# Swapping residues in an antibody against ferredoxin

The starting design was an antibody Fv modelled with its loops against ferredoxin, a small iron-sulfur electron carrier.

Target: MGAKVRIDRDTCIGCGACTALVPSFFEQNPDDGKAQVTEKYRSGGDPASGDVPDELLNDVKSAAEGCPVSAIKVEE

Starting design: VH: EVQLVESGGGLVQPGGSLRLSCAASGFTLSEYIMHWVRQAPGKGLEWVASIYTLGGNTYYADSVKGRFTISADTSKNTAYLQMNSLRAEDTAVYYCARNHKRYLDYWGQGTLVTVSS VL: DIQMTQSPSSLSASVGDRVTITCRASQRVNEFSKVAWYQQKPGKAPKLLIYSDSTLQSGVPSRFSGSRSGTDFTLTISSLQPEDFATYYCQQLSSGNIWTFGQGTKVEIK

Modelled complex:
């Protein structure tokens, strides 16, 4: 375990791109449509924070790069 | 090679309507956020509206909500701004711009909208 | 909403001068609060100079630089050239999906 994700949910546009690319890690919050981390990978129950397993790291990085407003940060 | 060309501006009376077009070339409109930004004579830049073209998500400044509609036709590689119930304070040069990672990396040359009796 | 306040609103400078323009965000900032800078000459469209606080857009001369300290974002022109007399705007994406511009700073010939 080495990589962390943070999502800026305040500026997320709710486009669904990250959710479509990595559905095991990202989901749309049903109330606001904005991206959040799935419960399995959530850090401390925070929907804006996640722990990235090694097998998902490349896909999560791709989702972050593909975000049209750069609302996803991956820290290694 | 990236170009944005606005058209459709002109003189219109208060309460009237105009439709602005932003024809894109050198890139495909899909997967981009497109913006309309306006500038009243002698004033600064004011963001007006945005559209994420792939998903159709739209966002508006409070000053134009309910009166303006942003849209896109990816088959024509063109974004639009439908402006209804126009007011004198809508007088401005209207620019379209392409989004890259929260920023507006390419701009058109603008089209003038004048709302006057 | 977040306001971006630029200072000064205008300045006069000579060719060769070092020019500094500051943009201040009205709310606290986080790791996502990145700023872009645009140059606009009279009668022309704005042009992106700097994005992500400090990264130069392709084709922009190295005399332009950007930096950040807390809620203050700074554009610096190290040695002003004749073509740099223009109005400069900062911009960020604010909460609520609002693209917010500063009021502008006009750089004039002294």
């Amino acid at each position: 375990m080495g990589a962390k994700v943070r999502i800026d949910r305040d500026t997320c546009i709710g486009c669904g791109a990250c959710t479509a690319l990595v559905p095991s890690f990202f989901e749309q919050n049903p109330d606001d449509g904005k991206a959040q981390v799935t419960e399995k990978y959530r850090s401390g129950g925070d929907p804006a924070s996640g722990d990235v397993p090694d097998e998902l790291l490349n896909d999560v990085k791709s989702a972050a790069e593909g975000c049209p407003v750069s609302a996803i940060k991956v820290e290694e | 090679e990236v170009q944005l060309v606005e058209s459709g501006g002109g003189l219109v009376q208060p309460g009237g309507s105009l439709r602005l077009s932003c024809a894109a070339s050198g890139f495909t409109l899909s997967e981009y956020i497109m913006h309309w930004v306006r500038q009243a004579p002698g004033k600064g830049l004011e963001w007006v509206a945005s559209i994420y073209t792939l998903g159709g998500n739209t966002y508006y400044a409070d000053s134009v909500k309910g009166r303006f509609t942003i849209s896109a036709d990816t088959s024509k590689n063109t974004a639009y701004l439908q402006m209804n119930s126009l007011r004198a304070e809508d007088t401005a040069v209207y620019y379209c711009a392409r989004n890259h990672k929260r920023y507006l990396d390419y701009w058109g040359q603008g089209t003038l909208v004048t709302v006057s009796s | 909403d977040i306001q971006m306040t630029q200072s000064p609103s205008s300045l006069s400078a000579s060719v060769g001068d070092r020019v500094t323009i500051t943009c201040r965000a009205s709310q606290r900032v986080n790791e996502f609060s990145k700023v872009a800078w645009y140059q606009q000459k009279p009668g022309k469209a704005p042009k992106l100079l700097i994005y992500s606080d400090s990264t130069l857009q392709s084709g922009v001369p190295s005399r332009f630089s950007g930096s950040r300290s807390g809620t203050d974002f700074t554009l610096t022109i190290s040695s002003l050239q004749p073509e740099d007399f223009a109005t400069y705007y900062c911009q960020q994406l604010s909460s609520g999906n609002i693209w917010t511009f500063g009021q502008g700073t006009k750089v004039e010939i002294k």

Heavy and light chain residues carry the prefixes H: and L:, target residues have none, and numbering runs sequentially along each chain. All structures and binding effects here are model predictions, and experiments might show otherwise.

The antibody mainly covered two target loops, D8 to C15 and C67 to A71. H:I33, H:Y52 and H:Y59 gathered around I13, while CDR-H3 hydrogen-bonded along the second loop and reached D8. CDR-L1 lay against the neighboring strands, and CDR-L3 followed D10 to I13. Each trial was compared with the baseline, the best design up to that point.

## Trial 1: H:N57W/H:Y103H

H:N57, in CDR-H2, only grazed I13, G14 and C15, and H:Y103, in CDR-H3, had no lasting target contact. The pair of swaps was predicted to strengthen binding greatly and became the baseline.

H:W57 settled against I13 as H:Y59 lost its contacts there, and H:K101 gained packing against S70. Covering the hydrophobic I13 may have helped, although an indirect effect of H:H103, still off the target, could not be excluded.

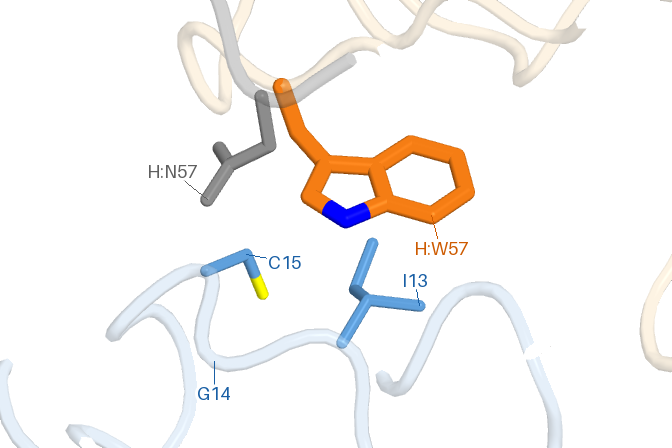
H:N57W near I13, G14 and C15, with the old side chain gray, the new one orange and target residues blue. The close-ups each come from a single predicted structure, whose polar contacts are dashed; only those that persist from model to model count as bonds in the text.

## Trial 2: L:L93I/L:G96Y

In CDR-L3, L:L93 rested against T11 and V69, and L:G96 made a backbone-to-backbone hydrogen bond with D10. Predicted binding was much weaker, so the baseline stayed.

Isoleucine kept the leucine's contacts, but L:Y96 lost the bond to D10, and L:N97 lost its bond to the T11 backbone. Glycine allows backbone shapes that other residues resist, so tyrosine may have distorted the loop.

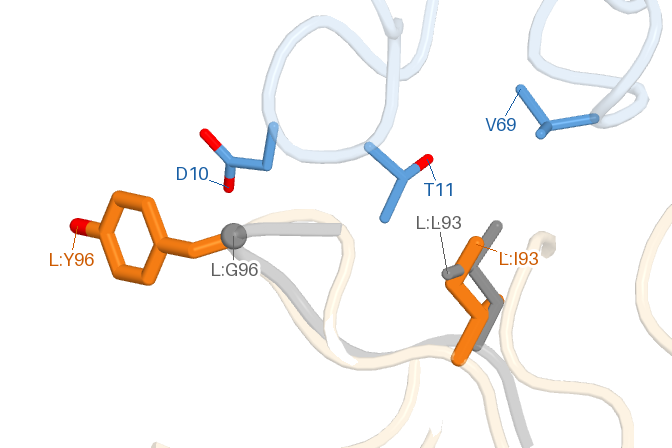
L:L93I/L:G96Y beside D10, T11 and V69.

## Trial 3: L:E31D/L:L93M/L:N97S

L:E31, in CDR-L1, formed a salt bridge with R6. L:L93 touched T11 and V69, while L:N97 touched I13 and hydrogen-bonded to the backbone of T11 and C12. The combination was computed to be unfavorable and was dropped.

Aspartate kept the salt bridge and added a bond from its backbone to K73, methionine kept the packing, and serine made only glancing contact. L:D31 lay near E75 and L:K34 near K73, so repulsion between like charges may have contributed.

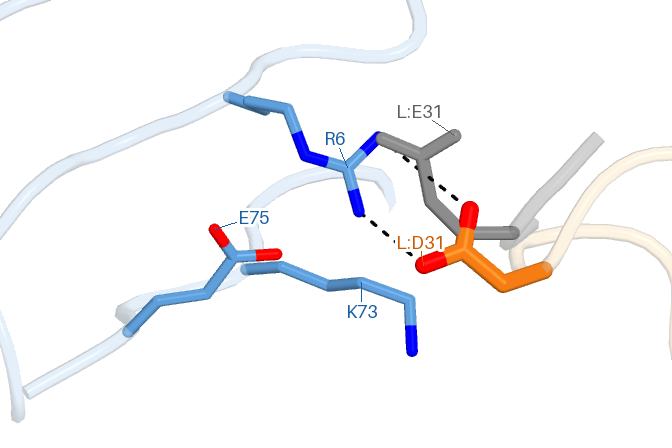
L:E31D beside R6, K73 and E75.

## Trial 4: H:I33W/L:G96A

H:I33, in CDR-H1, leaned on P68, and L:G96 bonded to the D10 backbone. These swaps were predicted to weaken binding sharply and were discarded.

The antibody could no longer be placed reliably. Both swaps added bulk, and tryptophan may have been too large for the space beside P68.

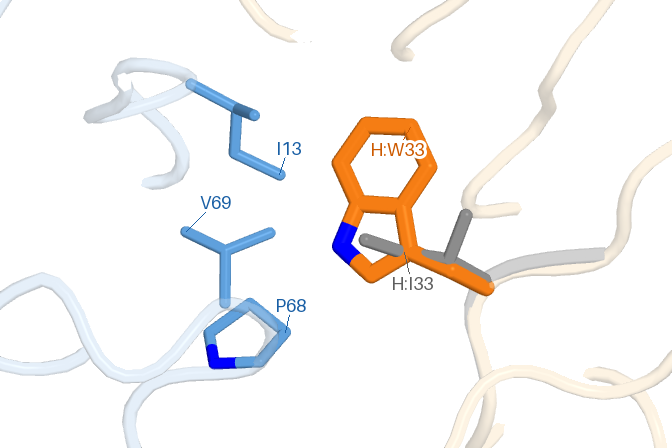
H:I33W near I13, P68 and V69, overlaid on the baseline pose.

## Trial 5: H:I33K/H:G55K

Lysines replaced H:I33, against P68, and H:G55, a CDR-H2 residue that brushed C15. The result was computed to be highly unfavorable, leaving the baseline unchanged.

No dependable binding geometry emerged. Burying a charge is costly, and these nonpolar neighbors probably offered lysine no compensation.

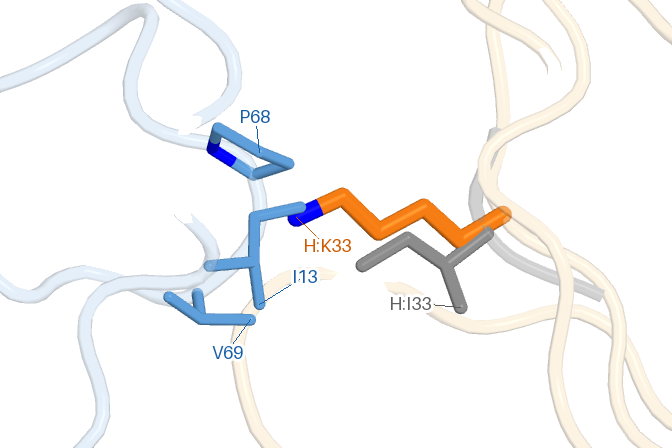
H:I33K near I13, P68 and V69, overlaid on the baseline pose.

## Trial 6: H:Y52P/L:F32I/L:G96P

H:Y52 covered I13, C15 and P68. L:F32 lay across R6, I7, D8, A71, I72 and K73, and L:G96 bonded to D10. Predicted binding became far weaker, and the swaps were set aside.

The complex's arrangement was uncertain. Two broad aromatic surfaces had gone, and proline restricts the backbone and lacks an amide hydrogen, so several causes were plausible.

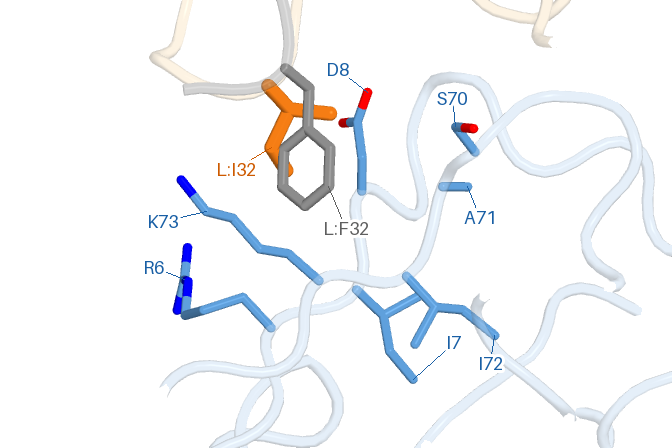
L:F32I amid R6 to D8 and S70 to K73, overlaid on the baseline pose.

## Trial 7: H:Y52R/H:K101R/L:F32V

H:Y52 touched I13, C15 and P68, and L:F32 spanned the strands around I7 and I72. H:K101, in CDR-H3, hydrogen-bonded to the backbone of E65 and C67 and rested against S70. The trio was predicted to weaken binding severely and was not kept.

Its placement was unreliable. Valine offers much less surface than phenylalanine, and arginine at H:52 would bring charge to a hydrophobic patch, but neither effect was isolated.

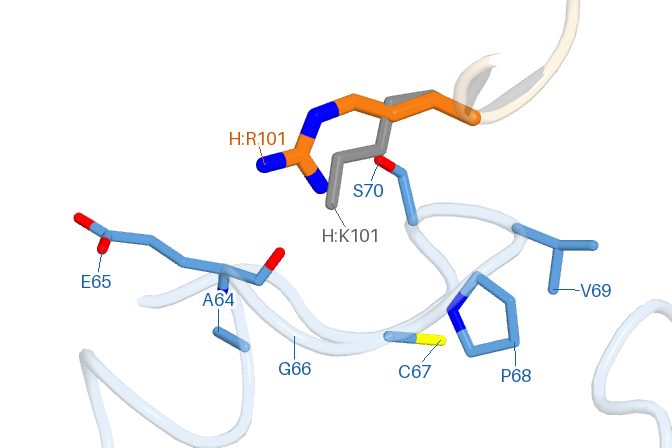
H:K101R beside A64 to S70, overlaid on the baseline pose.

## Trial 8: H:K101R/L:S94P

H:K101 engaged E65, C67 and S70, while L:S94, in CDR-L3, skimmed T11. Predicted binding was much weaker, and the baseline held.

The model found no trustworthy arrangement. Arginine preserves charge, but its flat guanidinium may not fit where lysine's compact amine met backbone carbonyls at a helix end. Proline could also have bent CDR-L3.

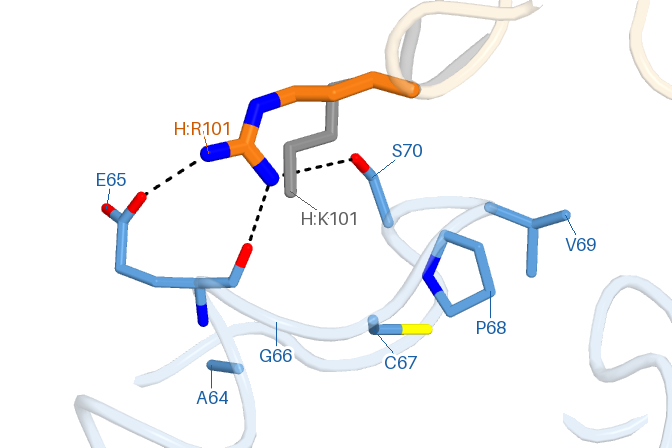
H:K101R beside A64 to S70.

## Trial 9: H:G55F/H:K101Q/L:G96L

H:G55 lightly touched C15, H:K101 bonded to E65 and C67, and L:G96 bonded to D10. The set was computed to be strongly unfavorable and was not adopted.

The antibody shifted. H:F55 reached A17, but H:Q101 only grazed P68 to S70, L:L96 had no steady contact, and L:N97 lost its bonds to T11 and C12. The new hydrophobic contact apparently could not repay the lost hydrogen bonds.

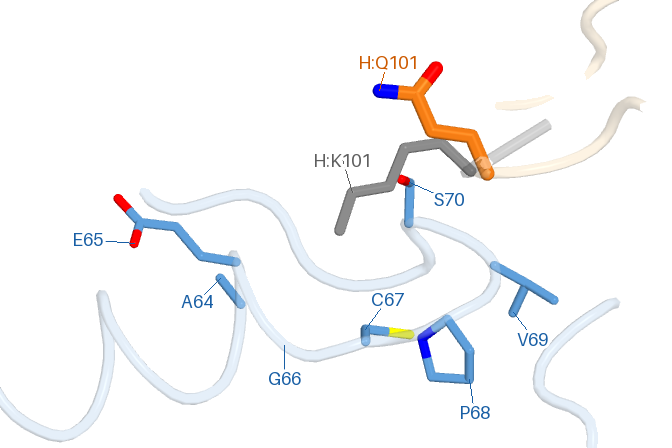
H:K101Q beside A64 to S70.

## Trial 10: H:K101G/H:R102M/L:N97D

H:R102 formed a salt bridge with D8 and hydrogen-bonded to T11 and the backbone of V69 and S70. H:K101 bonded to E65 and C67, and L:N97 to T11 and C12. Replacing them was predicted to weaken binding greatly, so the baseline remained.

No convincing complex resulted. Glycine and methionine cannot donate side-chain hydrogen bonds, so CDR-H3 probably lost much of its polar grip.

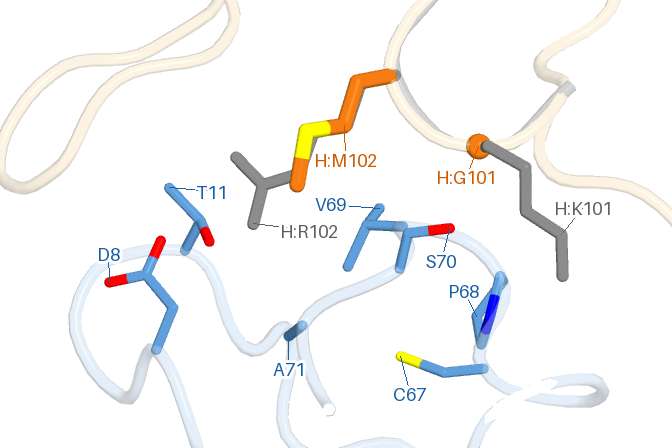
H:R102M/H:K101G near D8, T11 and C67 to A71, overlaid on the baseline pose.

## Trial 11: H:H100N/L:S94T

H:H100, in CDR-H3, had no persistent target contact, and L:S94 just reached T11. Predicted binding was stronger, and both swaps entered the baseline.

H:N100 stayed off the target and L:T94 still only brushed T11, so the contacts did not explain the gain.

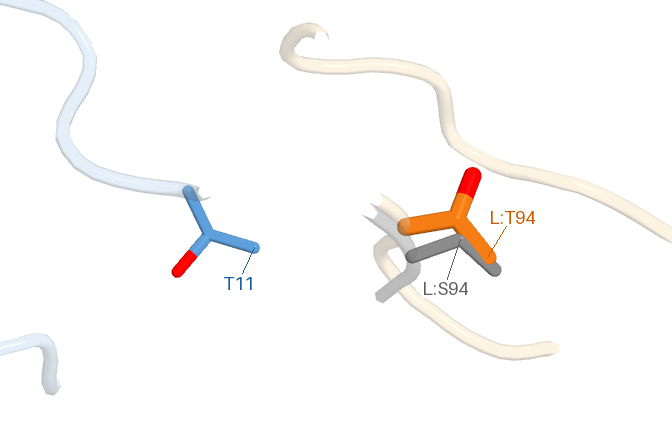
L:S94T beside T11.

## Trial 12: H:K101S/L:W99R

H:K101 contacted E65, C67 and S70, and L:W99, in CDR-L3, lay against V69. The swaps were computed to be very unfavorable and were dropped.

Serine hydrogen-bonded to S70, which H:R102 now also packed against, but no longer reached E65 or C67. L:R99 scarcely met V69. Losing both lysine's reach and tryptophan's hydrophobic cover likely outweighed the additions.

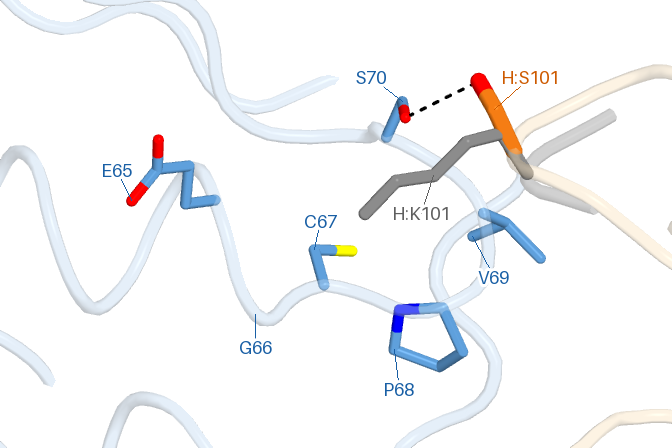
H:K101S beside E65 to S70.

## Trial 13: H:W57V/H:L104F/L:N97A

In this baseline, H:W57 lay against I13 and bonded to its backbone, while L:N97 touched I13 and bonded to the T11 backbone. H:L104, in CDR-H3, had no steady contact. The combination was predicted to strengthen binding and became the baseline.

H:V57 nestled against I13 and C15, while H:I33 and H:Y59 regained I13, the tyrosine with its hydrogen bond. L:A97 made only light contact and H:F104 none that lasted. The smaller residues may have let their neighbors close around I13.

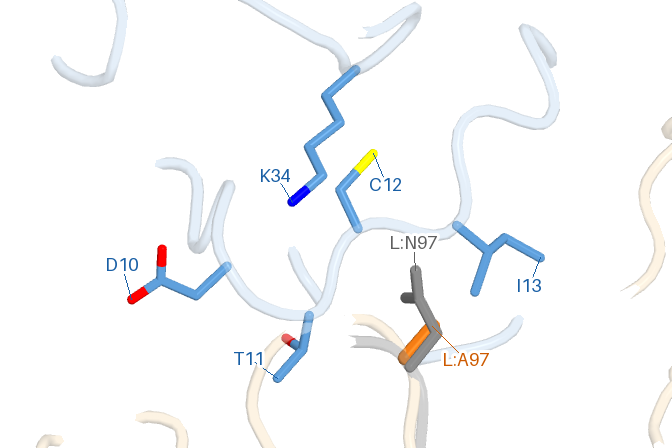
L:N97A near target residues D10 to I13 and K34.

## Trial 14: H:Y59F/L:G96E

H:Y59, in CDR-H2, rested on I13 and hydrogen-bonded to its backbone, and L:G96 bonded to D10. Predicted binding was weaker, so neither swap was kept.

Phenylalanine retained the packing but, lacking a hydroxyl, lost the bond, and H:V57 lost its packing against I13. L:E96 preserved the bond to D10. The missing hydroxyl was a plausible cause, as was an added acid near D10.

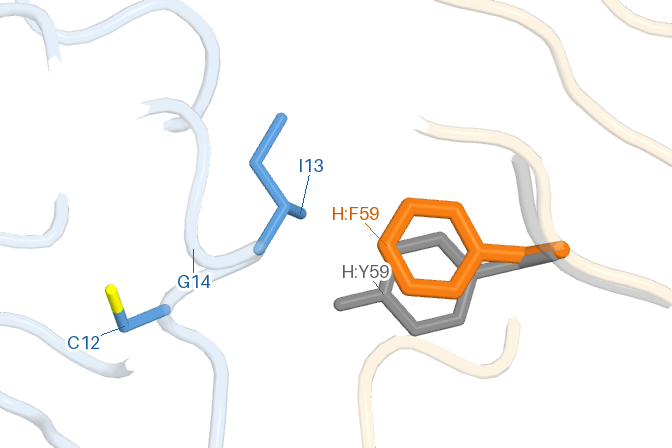
H:Y59F beside C12, I13 and G14.

## Trial 15: H:V57D/H:K101I/L:S95R

H:V57 touched I13 and C15, H:K101 bonded to E65 and C67, and L:S95, in CDR-L3, grazed D10 and T11. The set was computed to be highly unfavorable, and the baseline stood.

The antibody's position was unresolved. Aspartate would put charge against a hydrophobic patch, and isoleucine cannot supply lysine's hydrogen bonds; either could have mattered.

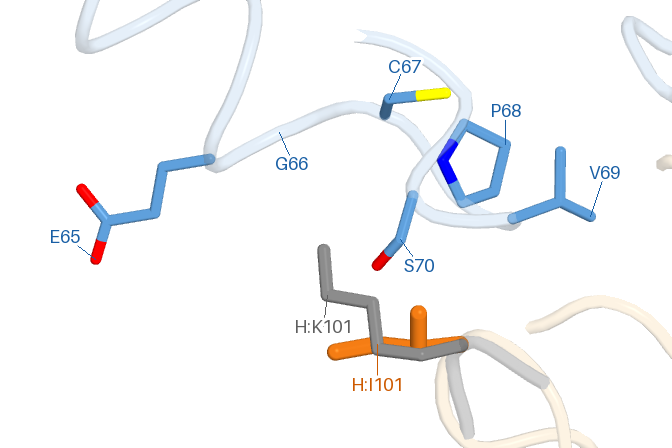
H:K101I beside E65 to S70, overlaid on the baseline pose.

## Trial 16: H:V57L/L:F32K

H:V57 sat against I13 and C15, and L:F32 covered R6 to D8 and A71 to K73. The pair was predicted to weaken binding markedly and was discarded.

No reliable placement was found. Leucine was the milder change chemically, so suspicion fell on lysine, which replaced a flat ring with a positive charge near R6 and K73.

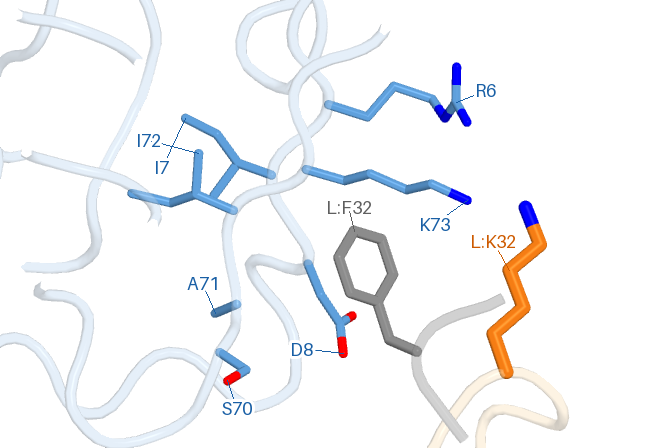
L:F32K amid R6 to D8 and S70 to K73, overlaid on the baseline pose.

## Trial 17: H:N99V/L:E31K

H:N99, in CDR-H3, hydrogen-bonded to the P68 backbone. L:E31 now bridged to both R6 and K73, with E75 nearby. Predicted binding was far weaker, and the baseline was retained.

The complex could not be modelled with confidence. Valine's side chain cannot hydrogen-bond, and the charge reversal probably turned attraction to R6 and K73 into repulsion.

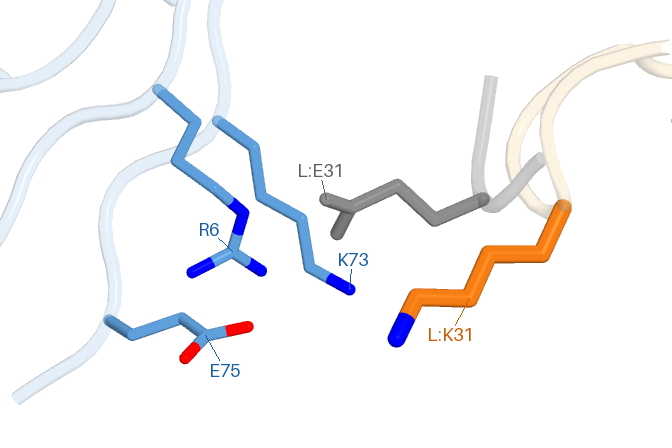
L:E31K near R6, K73 and E75, overlaid on the baseline pose.

## The final design

The best design came from trial 13 and differed from the start by H:N57V/H:H100N/H:Y103H/H:L104F/L:S94T/L:N97A. Its interface was modelled with confidence, and its predicted binding was much stronger than the starting design's.

Final design: VH: EVQLVESGGGLVQPGGSLRLSCAASGFTLSEYIMHWVRQAPGKGLEWVASIYTLGGVTYYADSVKGRFTISADTSKNTAYLQMNSLRAEDTAVYYCARNNKRHFDYWGQGTLVTVSS VL: DIQMTQSPSSLSASVGDRVTITCRASQRVNEFSKVAWYQQKPGKAPKLLIYSDSTLQSGVPSRFSGSRSGTDFTLTISSLQPEDFATYYCQQLTSGAIWTFGQGTKVEIK

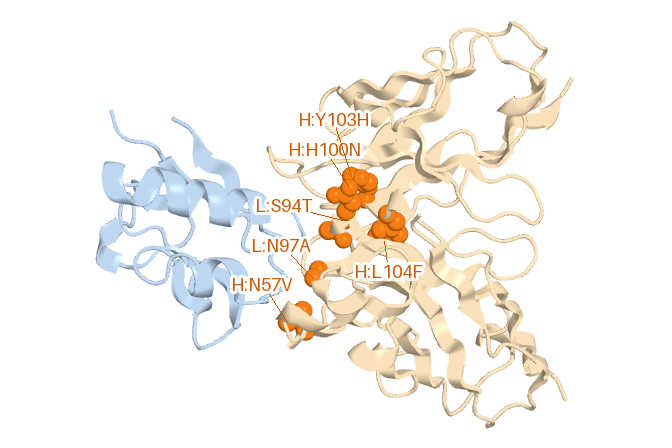
The whole final complex, with the target pale blue, the binder pale orange and side chains that differ from the start as orange spheres.

## What this target wants

Because swaps always came in groups, preferences at single positions remain inferences. The predictions favor uncharged, largely hydrophobic cover over I13, C15 and P68, supplied by H:I33, H:Y52, H:V57 and H:Y59, whose hydroxyl also reaches the I13 backbone.

Along the target's loops they favor precisely placed hydrogen-bond donors: H:N99 for P68, H:K101 for E65 and C67, and H:R102 for D8, T11 and V69. On the light chain they favor an acid at L:31 facing R6 and K73, an aromatic ring at L:32, a nonpolar side chain at L:93 against T11 and V69, and glycine at L:96 beside D10.

They argue against charges on the hydrophobic patch, lysine at L:31 or L:32, prolines in the contact loops, and any tested replacement of H:K101 or L:G96, even arginine for the lysine. The predicted gains came from designs that kept these anchors and varied the residues around them.